# Side-chain replacements in a nanobody against a large polyvalent protein-associated domain

A helical tyrosine, met by both CDR1 and CDR3 of the starting nanobody, marked a site of hydrophobic helices and acidic loops. The target was a large polyvalent protein-associated domain-containing protein, possibly a single domain of it.

Target sequence: MSKEANEVVLCVSNAYQKKFYLNENFNGLPQSIRDELKIMCVIYTEDIGGVLELVYDEAGNLELRTSCKEGDFCYDEIGSVLKIKQLRNEKRELLEALEMYYKVLYLGEGLEALDEEEKDE

Starting nanobody: QVQLQESGGGLVQAGGSLRLSCAASGFSMIDDIMGWYRQAPGKEREFVAWINAAGKTNYADSVKGRFTISRDNAKNTVYLQMNSLKPEDTAVYYCARLSFRGPRLYAYWGQGTQVTVSS

Backbone model:
Amino acid sequence: MSKEANEVVLCVSNAYQKKFYLNENFNGLPQSIRDELKIMCVIYTEDIGGVLELVYDEAGNLELRTSCKEGDFCYDEIGSVLKIKQLRNEKRELLEALEMYYKVLYLGEGLEALDEEEKDE
Amino acid sequence: QVQLQESGGGLVQAGGSLRLSCAASGFSMIDDIMGWYRQAPGKEREFVAWINAAGKTNYADSVKGRFTISRDNAKNTVYLQMNSLKPEDTAVYYCARLSFRGPRLYAYWGQGTQVTVSS
């Protein structure tokens, strides 16, 4: 699946290169969030292989895009789909927070979400 | 206890300038996103500016080129320099803290400071 215009890559984990990359424009995220994001993505590629790319679309929705290199006969496409569904469920709050972060800070949206914040108890 | 205290508001003539300050206590803002929002009577609260932990900024189109947000982490304070003020800038201005708690994003609001721009 190719990237659309106005898409922004958040991060990439690549099992072939054993590398994780976080887009430097997001170095303002708290360290704990950057660590959780890295751990989530690296564990995925260690378990499934291939490449996992997290990309913001034009609307600010965060997509989890998977791929494998040509000739990787061992890549489990069914396992990839099932694992992404699992991650979306297990990490729902993190992914929603990352979407809100982007929408508020980079797209100028999200005043309604900020108004819903309550004082901590 | 987390607290955001705004100051620097007041009455100013159109074309004038004001500098708002927001002093934070009970937490260090070094890892947080700080921002300014405003609410005019009968209107919804609207975004003005934010500054993230790395110093990157963003502004609402209506204030670009006139307002400047800045932060001083040593003083735990965020500022909004407002130049070339217009009557439509009249509002209560709120300092905001945007922070993660675990995997969730929260905002905390200050009490607000009134800015009134007369024609």

All structures were predicted by computation, and all outcomes came from evaluating their interfaces, not from measurement. Residues were numbered sequentially along each chain, not by an antibody scheme. Each mutant was made from, and compared with, the best design so far, called the working design.

## G102→Y

Replacing G102 in CDR3 with tyrosine left the ranking about the same. The ring lay against target I33 and L94, where glycine had only grazed I33. Binder P103 lost target L94 and binder R104 lost its salt bridge to target E93, possibly cancelling the gain.

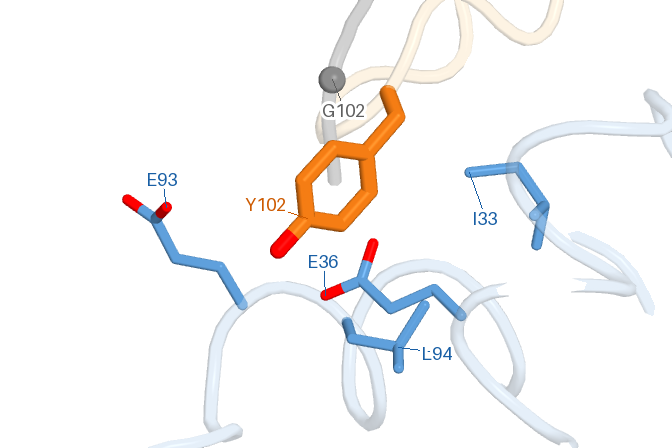
G102→Y near target I33, E36, E93 and L94, with the old side chain gray, the new one orange and target residues blue. Here and below, any dashes link polar atoms that lie close in one sampled model; the discussion ignores those that don't recur across predictions.

## A107→H

The CDR3 replacement A107→H strengthened predicted binding and was kept. Alanine had touched only target L114. Histidine also reached L111 and E116 and hydrogen-bonded to the backbone of L111 and D115, while its own main chain paired with target D115 and E117. The larger residue probably held this loop better.

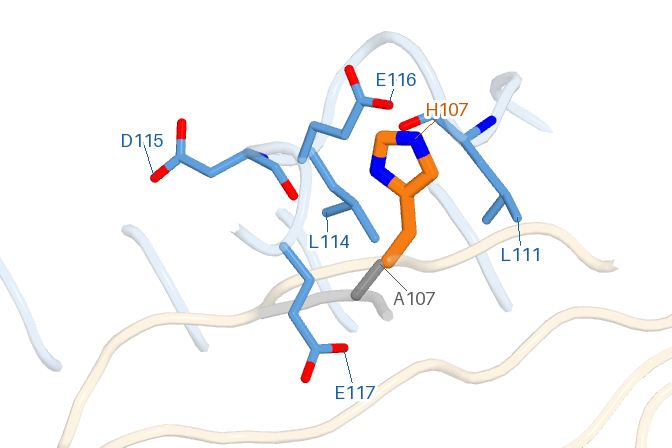
A107→H with target L111 and L114 through E117.

## Y108→I

Y108→I, at the end of CDR3, was expected neither to help nor to hurt. Tyrosine had rested on target E117, whereas isoleucine merely brushed K119 and D120, suggesting that the ring's contact mattered little. Y108 stayed.

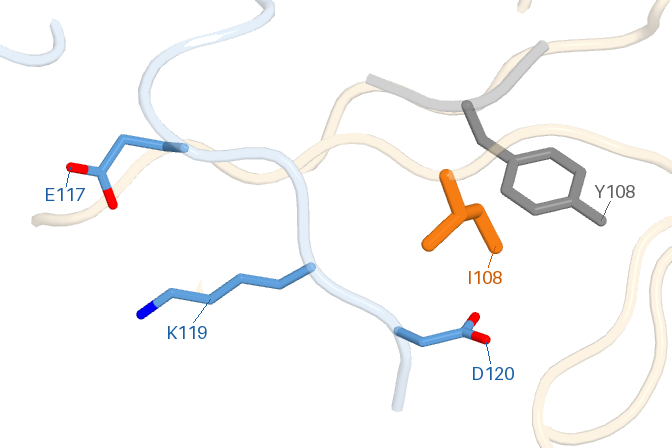
Y108→I with target E117, K119 and D120.

## P103→D

The CDR3 mutant P103→D ranked higher and became the working design. Aspartate kept proline's contacts with target E93 and L94 but brought a negative charge near target E36, normally a penalty. Elsewhere, binder L105 gained target M100 and binder W50 lost target Y106. These contacts did not clearly explain the improvement.

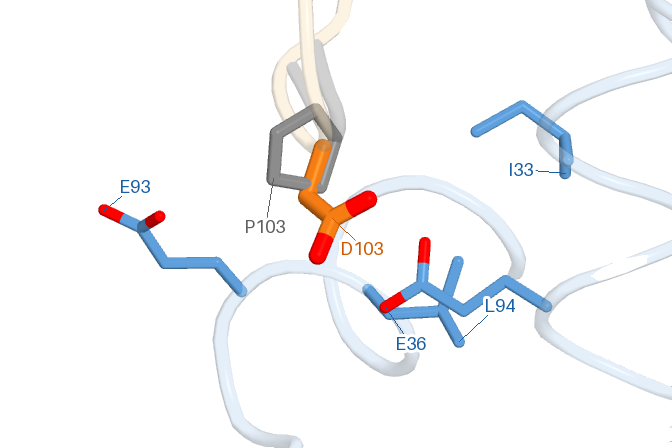
P103→D with target I33, E36, E93 and L94.

## D103→E

Lengthening the same side chain with D103→E was predicted to destabilize the complex, so aspartate remained. Glutamate, still near target E36, gained a salt bridge to K91 and a main-chain hydrogen bond with L94. However, it no longer lay against target E93, and binder W50 lost its hydrogen bond to the target L105 backbone. Those losses may have outweighed the new charge pair.

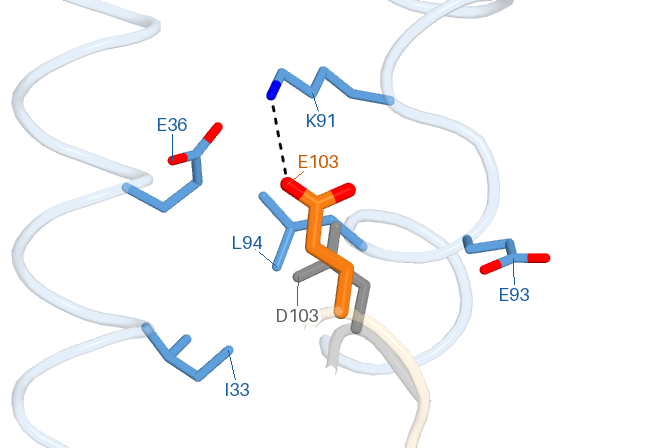
D103→E with target E36, K91, E93 and L94.

## N52→P

Predicted binding was essentially unchanged by N52→P in CDR2, which was set aside. Asparagine had skimmed target G28 and Y101, and proline skimmed only G28. The binder framework gained contacts with target G108 and E109, while binder W50 exchanged its hydrogen bond for contact with target V104.

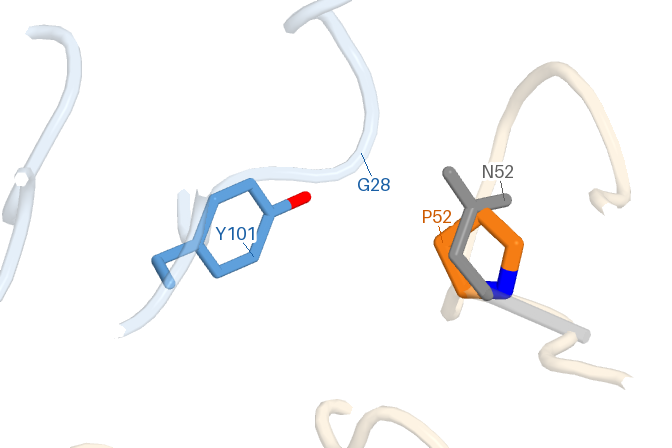
N52→P with target G28 and Y101.

## F100→M

F100→M in CDR3 ranked far lower and was dropped. Phenylalanine had nestled among target L29, P30, I33, A97 and Y101. The mutant could not be placed reliably on the target, so its contacts were unknown. A flexible methionine, although hydrophobic, probably could not fill this pocket as the flat ring had.

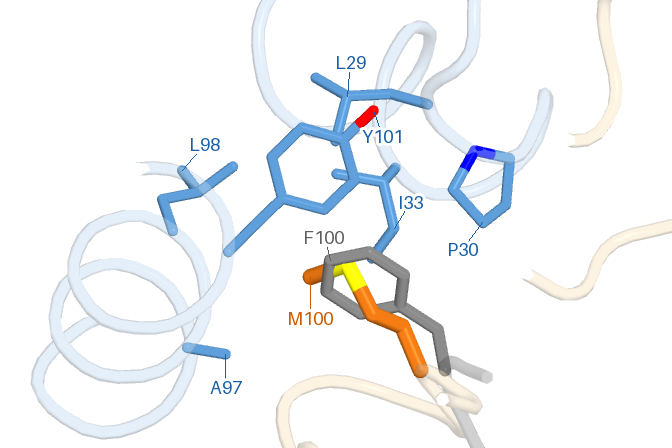
F100→M with target L29, P30, I33, A97, L98 and Y101.

## N52→D

Aspartate in place of CDR2 N52 was predicted to stabilize the complex and was carried forward. It settled against target G28, which asparagine had scarcely reached. Binder K56 gained target N25, and binder W50 gained target V104 and L111, although W50 lost its hydrogen bond and binder L98 lost target L111. Closer seating of CDR2 was a plausible cause, as the new charge formed no salt bridge.

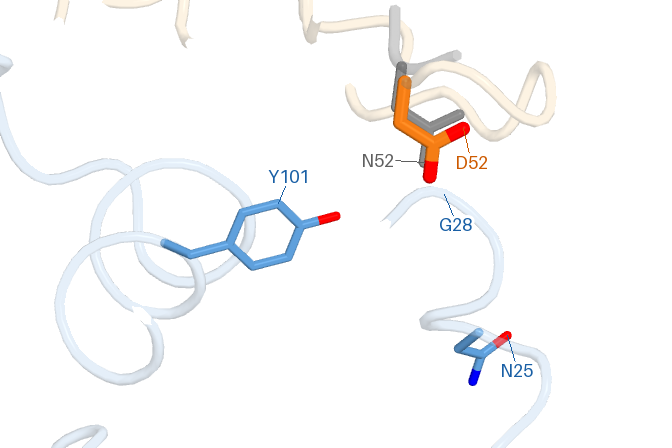
N52→D with target N25, G28 and Y101.

## H107→Y

The H107→Y mutant ranked level with the working design, which kept histidine. Tyrosine preserved the main-chain pairing and the contacts with target L111, L114 and E116, and leaned on D115 in place of histidine's side-chain hydrogen bond. Either ring appeared to suit this loop.

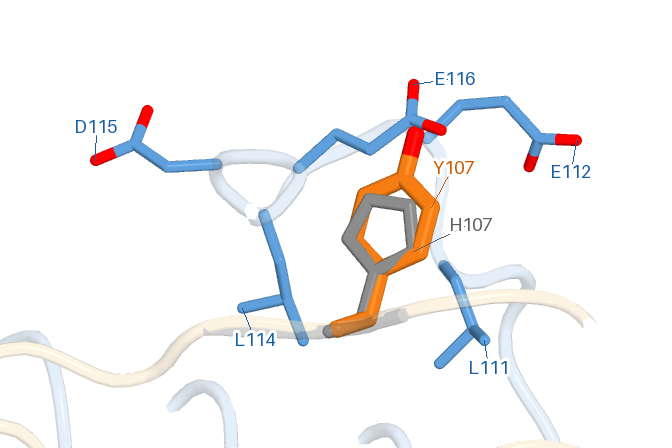
H107→Y with target L111, L114, D115 and E116.

## F100→Y

With F100→Y, predicted binding was far weaker, and phenylalanine was retained. No dependable binding arrangement emerged to compare with the original fit among target L29, P30, I33, A97 and Y101. Tyrosine adds only a hydroxyl, so the pocket probably lacked either room or a hydrogen-bond partner for that group.

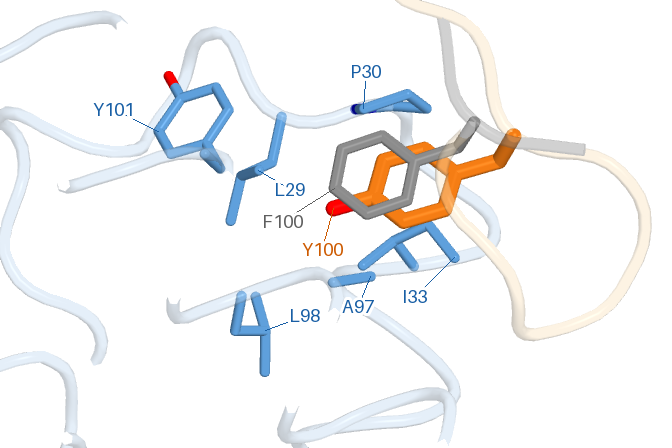
F100→Y with target L29, P30, I33, A97, L98 and Y101.

## R101→H

R101→H in CDR3 made no appreciable difference to the ranking and was not adopted. Arginine had formed a salt bridge with target E117, whereas histidine found no lasting partner. Binder R97 also lost its bridge to E117, while binder H107 gained a hydrogen bond to target D115.

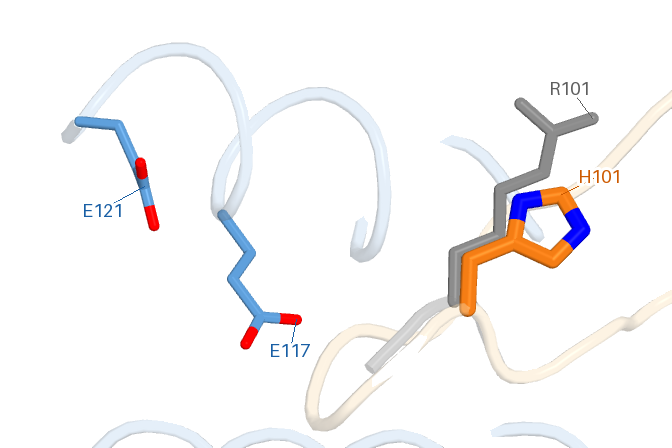
R101→H with target E117 and E121.

## R101→N

Changing R101 to asparagine was predicted to leave stability much as it was, and arginine stayed. Asparagine made no persistent contact, and target E117 again lost its salt bridges to binder positions 97 and 101. These pairs apparently added little, as is common for charges exposed to water.

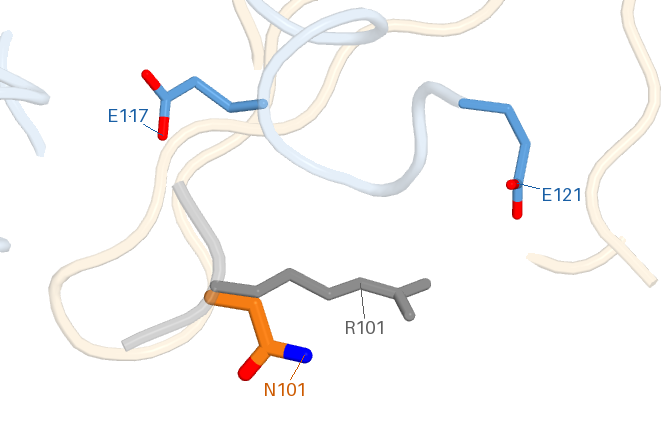
R101→N with target E117 and E121.

## S28→T

The CDR1 mutant S28→T ranked alongside the working design and was not kept. Neither serine nor threonine engaged the target consistently, so the added methyl group presumably had nothing to act on.

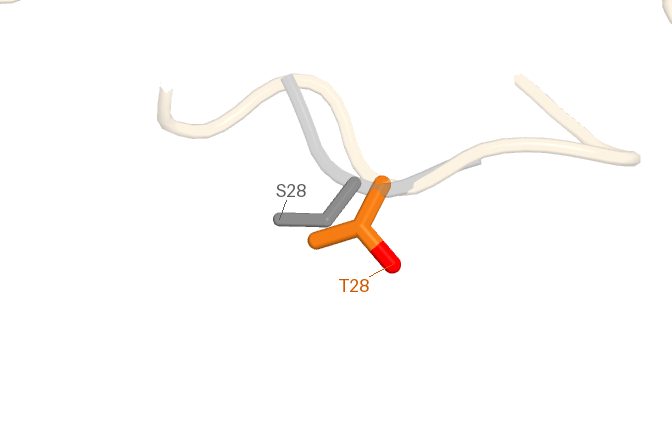
S28→T, with no target residue close enough to be drawn.

## I33→A

Shortening binder I33 in CDR1 to alanine was expected to help, and the replacement joined the working design. Alanine kept the contact with target L105 and gave up Y101. Binder F47, A53 and L98 gained target G108, G28 and V104, respectively, while some CDR3 contacts with target L114, D115 and E117 disappeared. The smaller side chain may have let the surrounding surfaces fit more closely.

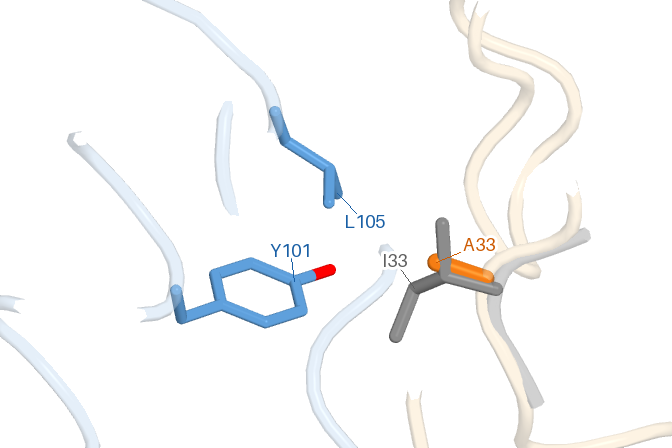
Binder I33→A with target Y101 and L105.

## H107→P

Predicted binding held about steady with H107→P, so histidine remained. Proline lost the hydrogen bond to target D115 but still covered L111 and L114 and added E116, while binder Y108 gained a hydrogen bond to target E117. Histidine, tyrosine and proline all reached target L111, unlike alanine, suggesting that this packing mattered more than a particular hydrogen bond.

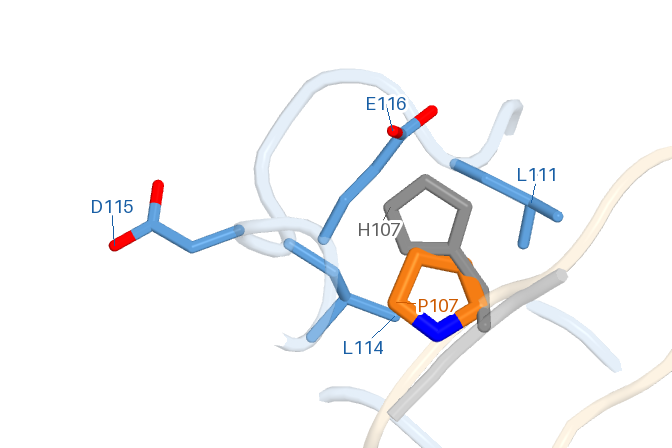
H107→P with target L111, L114, D115 and E116.

## Y106→K

Replacing binder Y106 in CDR3 with lysine had little effect on rank, and tyrosine was kept. The ring had lain against target K119, whereas lysine made no stable contact despite the acidic residues in that loop. The original contact seemed dispensable.

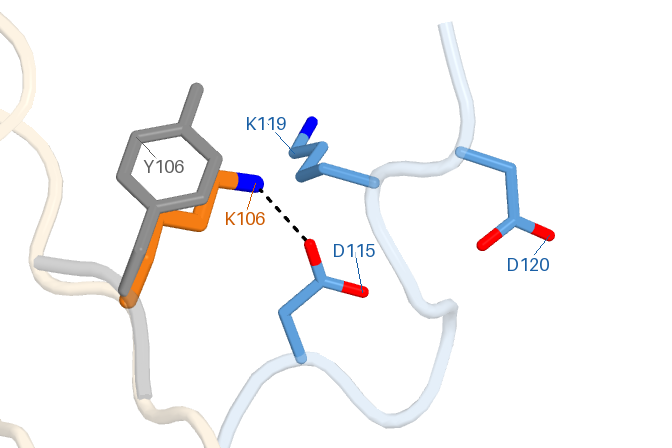
Binder Y106→K with target D115, K119 and D120.

## The design with I33→A, N52→D, P103→D and A107→H

The best design combined these four replacements. It ranked far higher than the starting nanobody, and its interface was predicted with confidence.

Final sequence: QVQLQESGGGLVQAGGSLRLSCAASGFSMIDDAMGWYRQAPGKEREFVAWIDAAGKTNYADSVKGRFTISRDNAKNTVYLQMNSLKPEDTAVYYCARLSFRGDRLYHYWGQGTQVTVSS

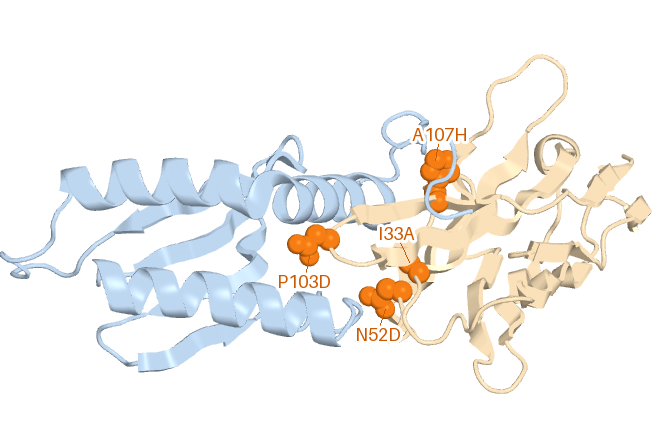
The whole final complex, with the target pale blue, the binder pale orange and the side chains from I33→A, N52→D, P103→D and A107→H as orange spheres.

## What the target wanted from a binder

Above all, the predictions favored phenylalanine at binder position 100, in the pocket formed by target L29, P30, I33, A97 and Y101. At binder position 107 they favored a residue that covered both target L111 and L114, with histidine, tyrosine and proline performing comparably. They also preferred a small alanine at 33 against target L105, aspartate at 52 against target G28, and aspartate at 103 beside target E93 and L94.

In the final model, binder W50, L98 and L105 covered the target helix from A97 to L105, binder N58 hydrogen-bonded to the backbone at its end, and binder R104 paired with target E93. These positions were never varied, so their preferences remained untested.

The predictions argued strongly against methionine or tyrosine at binder position 100, and plainly against glutamate at 103. The replacements tried at binder positions 28, 101, 102, 106 and 108 made little difference. Overall, the models appeared to favor a close fit to the target's helices and adjoining loops over additional salt bridges.